# Mutating a minibinder against the Grb14 Ras-associating domain

The starting design is a helical, 94-residue minibinder set against the Ras-associating domain of bovine growth factor receptor-bound protein 14 (Grb14).

Target sequence: KKQVIKVYSEDETSRALEVPSDITARDVCQLLILKNHYIDDHSWTLFEHLPHVGLERTIEDHELVIEVLSNWGMEEENKLYFRKNYA

Starting binder: GETFLEYFEERYDEILSDLREIVKSNPKMRKKFSDEDVEEFFEEALKYVKKNPEFSDDYIDDIFDDLVDAFDNKGKSPIADFLFIQLLNKFLNQ

Computed backbone of the complex, before any changes:
């Protein structure tokens, strides 16, 4: 099965992706790196932002993104963000 | 198989009812998005899909941008955005 997810950048622009239901956060990052022509770097990450409970959480590389989204419920303000972590 | 337009136009009343139930299930959305707003959303979504008759991945982001613009002035664009994701996933999993 496939699903559409919408992933935001820090400037609030976004990109819709059609992804398999078993996609990992690392795989999503790799798709976005490819689509944006970025240099592949493991510092690219996804995080979830759930404003109704005040949670911002980095999604770990191995996590299944569709499972993360399944826990969101029908909250239209929840977003996935794609950002490069500068350590 | 069926195109997005063929699928949703043939099932217009059923899908409109489903969209209205989604909005009603969330108190925050229900306060901002009337039954008439849901119908306007669905008509705008189909209109923008008609502008991109191939409905490929390249055009999905353009449709989102058009929908956001249509609903932005009233603080309704996050709901329109959310509902279009629901339509896309319903079509993909038909």
């Amino acid at each position: 099965k496939k699903q559409v997810i919408k992933v935001y950048s820090e400037d609030e622009t976004s990109r819709a992706l059609e992804v398999p239901s078993d996609i990992t956060a690392r795989d999503v990052c790799q798709l976005l790196i490819l689509k944006n022509h970025y240099i592949d770097d493991h510092s690219w990450t996804l995080f979830e932002h759930l404003p109704h409970v005040g949670l911002e959480r980095t999604i770990e590389d191995h996590e299944l993104v569709i499972e993360v989204l399944s826990n969101w419920g029908m909250e239209e303000e929840n977003k996935l963000y794609f950002r490069k972590n500068y350590a | 198989g069926e195109t997005f337009l063929e699928y949703f136009e043939e099932r217009y009343d059923e899908i409109l009812s489903d969209l209205r139930e989604i909005v009603k299930s969330n108190p925050k959305m229900r306060k901002k998005f009337s039954d008439e707003d849901v119908e306007e959303f669905f008509e705008e979504a189909l209109k923008y899909v008609k502008k991109n008759p191939e409905f490929s991945d390249d055009y999905i982001d353009d449709i989102f941008d058009d929908l956001v613009d249509a609903f932005d002035n009233k603080g309704k664009s996050p709901i329109a955005d959310f509902l279009f994701i629901q339509l896309l996933n319903k079509f993909l999993n038909q």

Binder helix 5 lies along the target strand running from K2 to K6, while helix 4 meets a second strand at R15, A16 and E18. Binder residues including I22, N26 and F82 face the target loop around M74 and E76. All structures and effects here are model predictions, with no binding measured.

Mutations always refer to the binder, and each variant is compared with the parent sequence, the best design so far.

## 1. N26S

What happens when this loop asparagine becomes serine? Predicted binding is improved, and N26S enters the parent sequence. N26 hydrogen-bonds to the backbone of target M74, whereas serine only grazes that residue. The contacts do not explain the gain, though a small side chain may suit the loop.

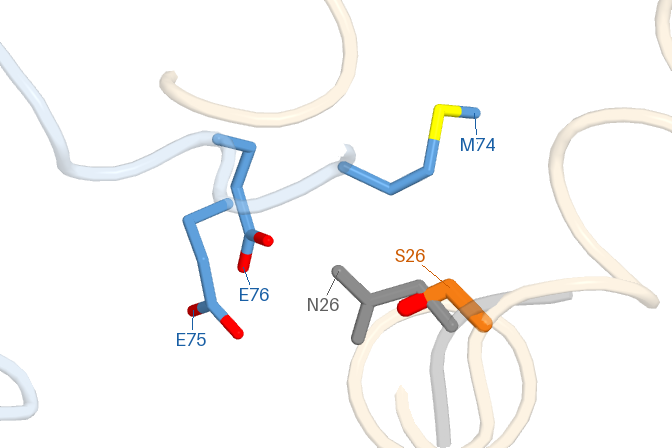
N26S near target M74, E75 and E76, with the old side chain gray, the new one orange and target residues blue. Throughout, dashed lines are the polar contacts of just the one model drawn; a bond that most other predictions lack is treated as absent in the text.

## 2. K28Y

How does tyrosine fare in helix 2? K28Y is predicted to be very harmful and is dropped. Lysine forms salt bridges with target E75 and E77; tyrosine trades both for a hydrogen bond to target H52. This acidic loop probably needs a positive partner.

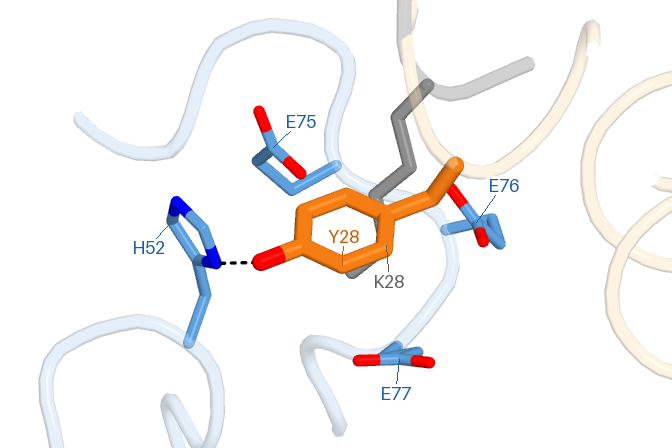
K28Y with target H52, E75, E76 and E77.

## 3. I22V/F64L/L92N

What follows from these changes in helices 1, 4 and 5? Predicted binding is reduced, so the parent sequence stays. V22 sits more snugly against target M74, and N92 swaps packing against target Q3 and E18 for contact with K2 and a hydrogen bond to E18. F64 covers target K6 and A16, but leucine only brushes A16. That lost coverage may matter, though no mutation is isolated.

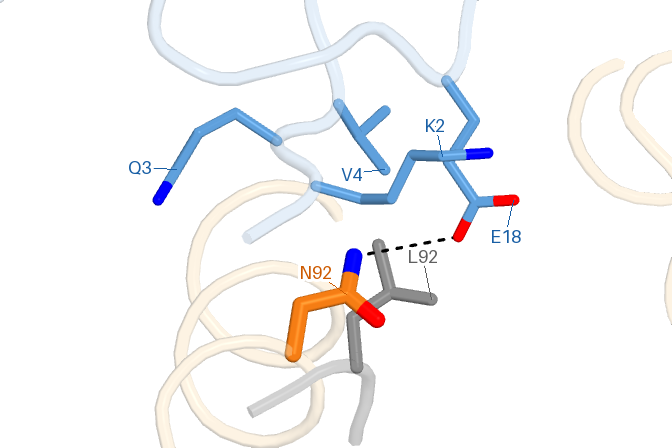
L92N with target K2, Q3, V4 and E18.

## 4. K28R/D61N/Q86M

What do arginine, asparagine and methionine bring to helices 2, 4 and 5? Together they are predicted to be helpful, and all are kept. R28 gives up the salt bridge to target E77, retains the one to E75, and both touches and hydrogen-bonds to H52. N61 keeps aspartate's contact with target R15 and backbone hydrogen bond to A16, adding packing against A16. M86 offers nonpolar surface to target M74, where glutamine had no lasting contact. Any of them could contribute.

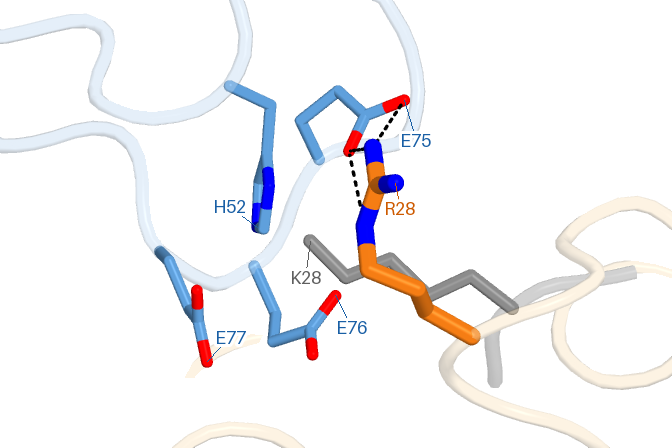
K28R with target H52, E75, E76 and E77.

## 5. L88F

What is the effect of an aromatic ring here in helix 5? Predicted binding is sharply reduced, and leucine stays. Both side chains rest against target V4, but binder L92 loses touch with target E18. The larger ring may disturb how the helix sits.

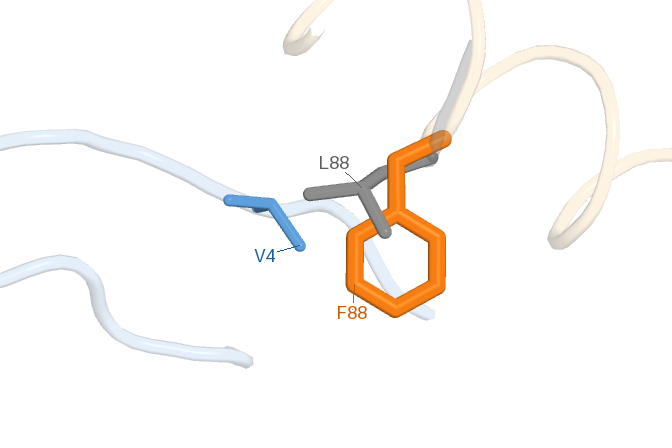
L88F with target V4.

## 6. I85L

Does it matter which isomer occupies this helix 5 position? I85L is predicted to be very harmful and is discarded. Isoleucine leans against target K6, while the variant cannot be placed reliably on the target. Isoleucine's branching may be important, but no contacts are available to show it.

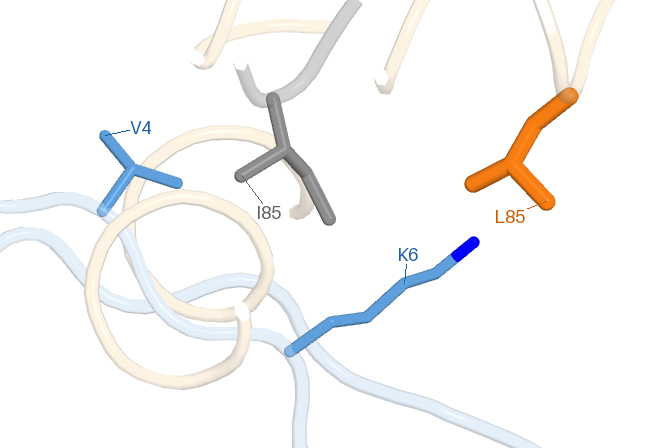
I85L overlaid on the parent's pose, with target V4 and K6.

## 7. S25F/N61W

How do aromatics in helices 1 and 4 behave? The pair greatly reduces predicted binding and is rejected. F25 loses serine's faint contact with target M74. W61 still touches target R15 but loses both the packing and the backbone hydrogen bond at A16. A strand edge plausibly favors a compact polar partner, though either mutation could be responsible.

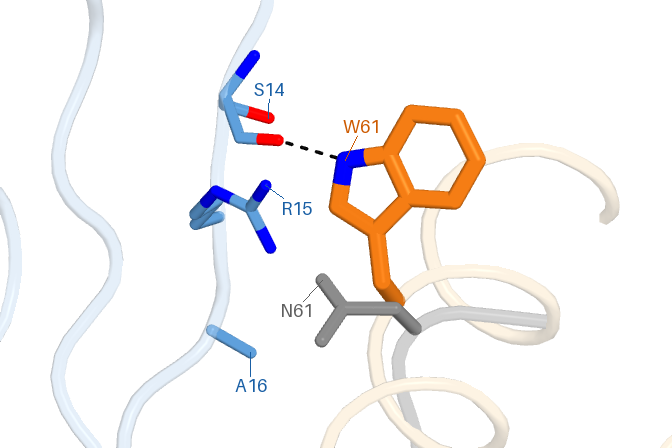
N61W with target S14, R15 and A16.

## 8. D81M/F82M

What do neighboring methionines do in helix 5? They are predicted to be strongly harmful, and neither is kept. M81 touches target K6 but cannot form aspartate's salt bridge. M82, like phenylalanine, meets target M74 and E76. Further along, contacts with target V4 and Q3 are lost. The missing charge pair and the missing ring are both possible causes.

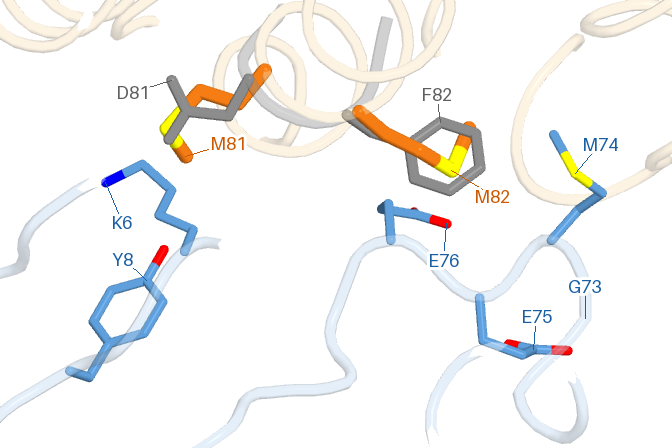
D81M/F82M with target K6, Y8, M74 and E76.

## 9. N61M/I79H/N93T

What results from one change in helix 4 and two in helix 5? Predicted binding falls steeply, leaving the parent sequence in place. In the parent, N61 bonds to the target A16 backbone, I79 rests against target E76, and N93 skims target K1 to Q3. Methionine's side chain cannot make that bond, but with no trustworthy arrangement for the variant, the cause is unresolved.

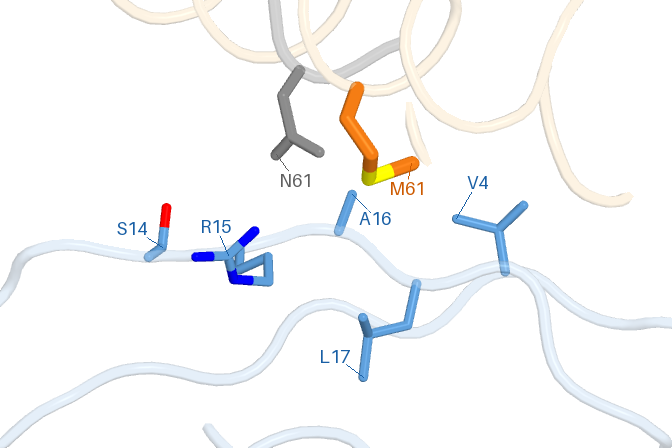
N61M overlaid on the parent's pose, with target S14, R15, A16 and L17.

## 10. K32E/D81P

What about glutamate in helix 2 and proline in helix 5? This variant is predicted to be very harmful and is set aside. Its placement on the target is uncertain. K32 lies just within reach of target E77, which could repel glutamate. Proline removes the salt bridge to target K6 and may also distort the helix.

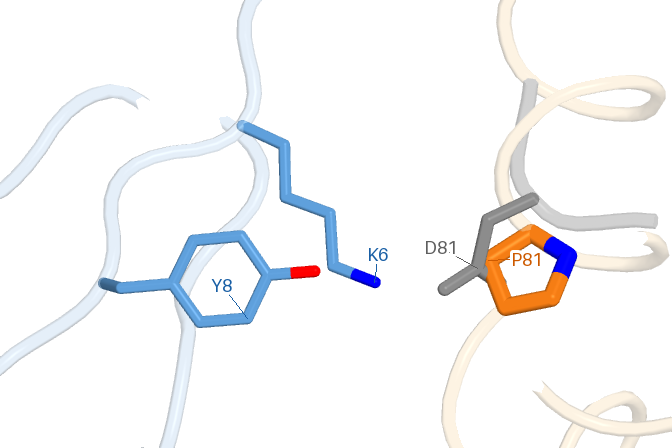
D81P with target K6 and Y8.

## 11. F82H

How does histidine compare with phenylalanine in helix 5? Predicted binding is reduced, so F82 remains. Histidine still meets target M74 and E76, and binder D81 gains a hydrogen bond to target Y8, but binder N89 and L92 lose packing against target V4 and Q3. A smaller, more polar ring probably suits the methionine less well.

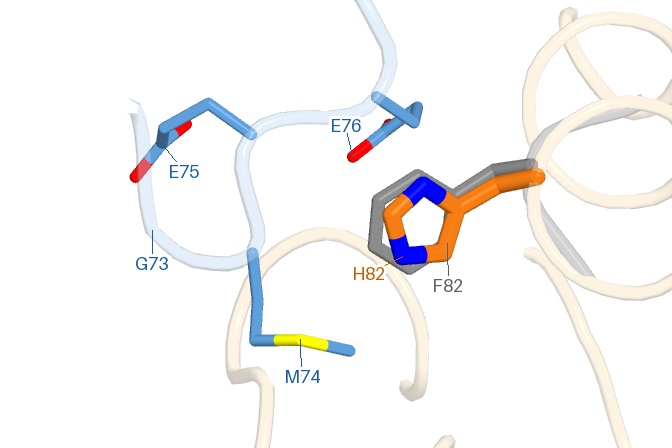
F82H with target G73, M74, E75 and E76.

## 12. S26I

What does a branched, nonpolar side chain do in this loop? S26I is predicted to be harmful, and serine is retained. Isoleucine presses against target M74, which serine hardly reaches. Serine has now outperformed two larger residues that make more contact, suggesting that small size matters more here.

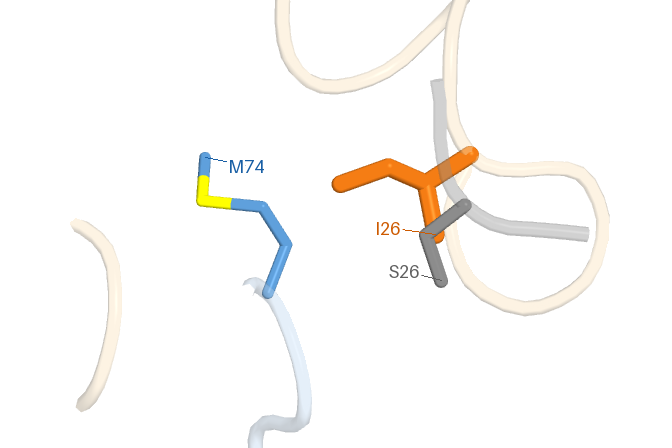
S26I with target M74.

## 13. V49A/F64R

What comes of alanine in a loop and arginine in helix 4? Predicted binding is improved, and both join the parent sequence. Position 49 makes no steady contact either way. R64 gives up phenylalanine's packing against target A16, still lies along target K6, and hydrogen-bonds to the side chain and backbone of target S14. Binder D57 also gains a bond to the target E18 backbone. These bonds may outweigh repulsion from K6, although V49A could contribute too.

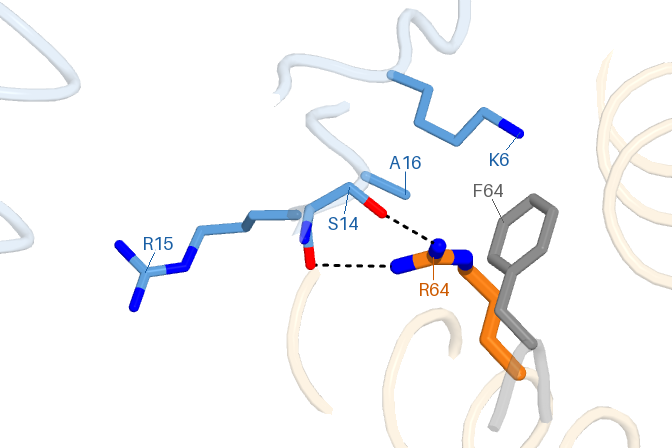
F64R with target K6, S14, R15 and A16.

## 14. D57T/N61E/D81K

How does the design respond to altered charges in helices 4 and 5? The combination is predicted to be severely harmful and is dropped. No dependable binding mode emerges. In the parent, D57 pairs with target K35, N61 bonds to target A16, and D81 pairs with target K6. Threonine removes one salt bridge and lysine turns the other into likely repulsion, but their separate effects are unknown.

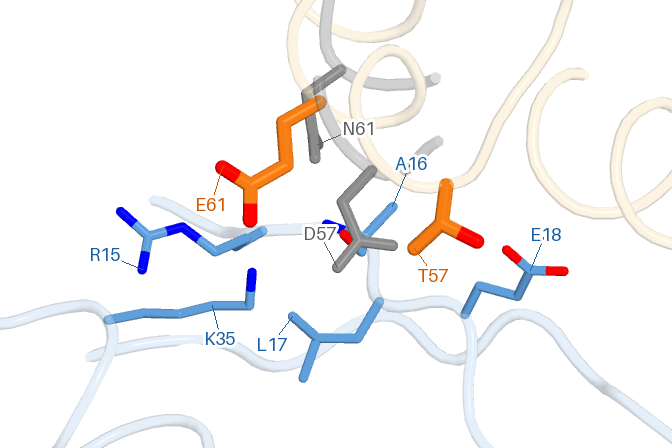
D57T/N61E overlaid on the parent's pose, with target A16, E18 and K35.

## 15. F82I

What happens with isoleucine at this helix 5 site? Predicted binding is greatly reduced, and phenylalanine stays. I82 touches target E76 but no longer M74, and binder R28 loses its packing against target H52. Taken with the histidine result, this suggests a need for a large, nonpolar ring.

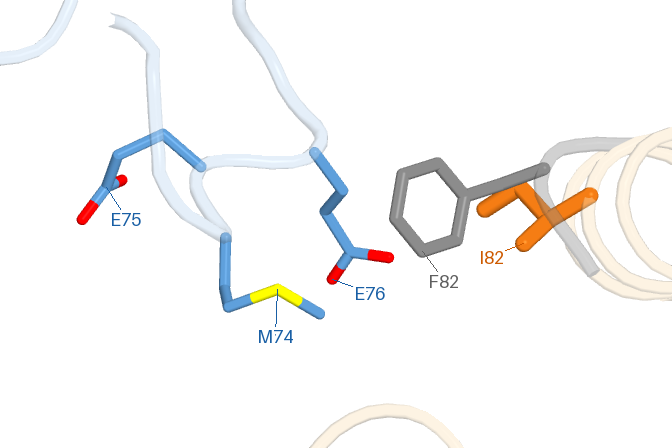
F82I with target M74, E75 and E76.

## 16. E14K/F91Y

What do these mutations in helices 1 and 5 do? They are predicted to be very harmful and are not adopted. Neither position holds a contact with the target before or after. Yet the binder settles differently, losing R28's contacts with target H52 and R64's bond to the target S14 backbone. An indirect effect through the binder's fold is possible.

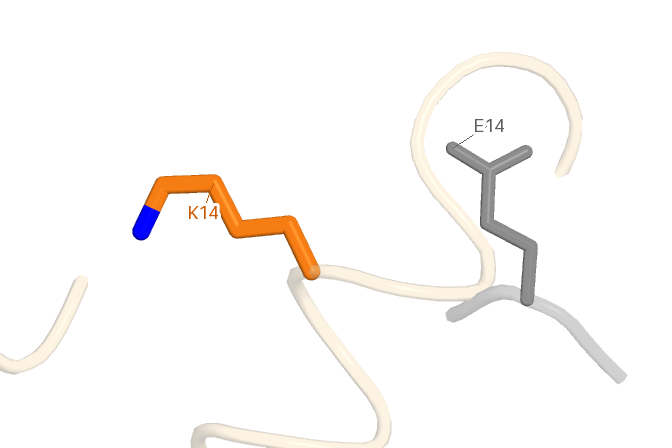
E14K, with the old binder overlaid on the new pose and no target residue close enough to draw.

## 17. P27K

How does lysine compare with proline in helix 2? It reduces predicted binding sharply, so proline is kept. Neither residue steadily touches the target, but binder R28 loses packing against target H52, and binder R64 its bond to the target S14 backbone. Proline's rigidity may help set the start of this helix.

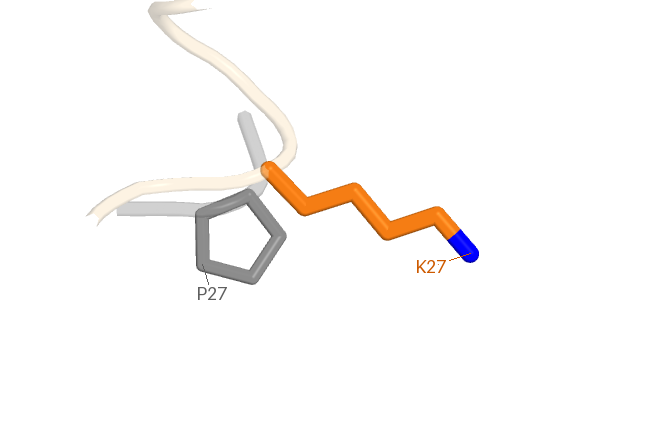
P27K, with no target residue close enough to draw.

## 18. R64A/I85V/M86W

What follows when two side chains shrink and one grows, in helices 4 and 5? The variant is predicted to be highly harmful, and the parent sequence stands. A64 loses arginine's contacts with target K6 and S14, V85 loosens isoleucine's hold on target V4, and W86 loses methionine's contact with target M74. The binder also moves, and any of these losses may be responsible.

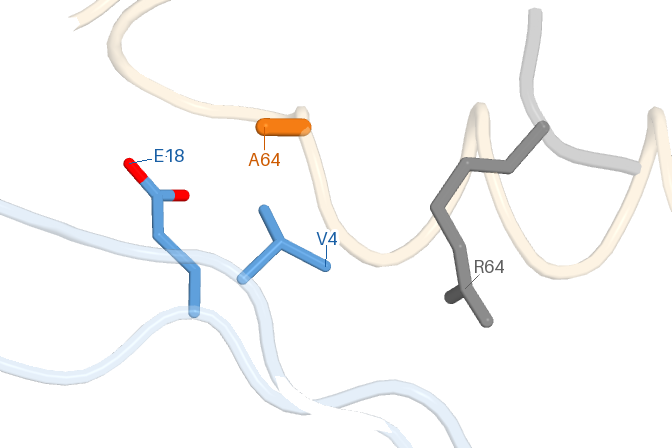
R64A, with the old binder overlaid on the new pose beside target V4 and E18.

## What this target wants from a binder

The best design is variant 13, which carries N26S/K28R/V49A/D61N/F64R/Q86M. Its predicted binding is much improved over the start, and its interface is modelled with confidence.

Final binder: GETFLEYFEERYDEILSDLREIVKSSPRMRKKFSDEDVEEFFEEALKYAKKNPEFSDDYINDIRDDLVDAFDNKGKSPIADFLFIMLLNKFLNQ

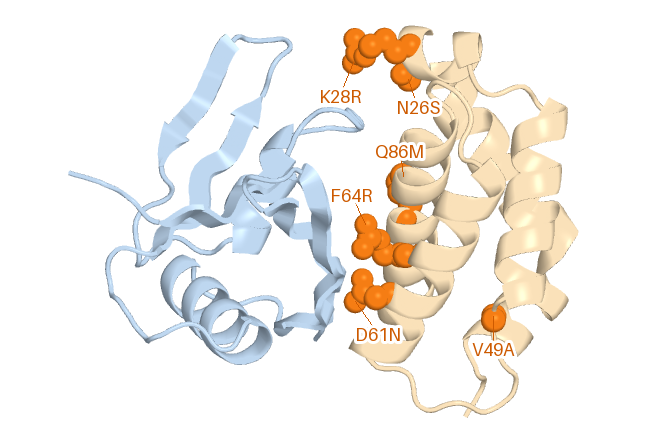
The final complex, with the target pale blue, the binder pale orange and side chains that differ from the start as orange spheres.

Along the first target strand, the predictions favor binder I85 and L88 against V4, with N89 bonding to the backbone and L92 and N93 covering the strand's beginning. At the second strand, they favor polar partners: R64 for target S14, N61 for A16 and D57 for the E18 backbone. Acidic residues at binder 57 and 81 pair with target K35 and K6.

At the target's acidic loop, they favor a positive residue at binder 28, nonpolar F82 and M86 against target M74, and a small serine at 26. Support for R28, N61, R64, M86 and the two acids comes from combined mutations and their contacts.

The predictions argue against removing the final design's charge pairs, enlarging positions 26 or 88, and replacing F82, I85 or P27. Even a swap between isomers, or a change away from the interface, can be costly.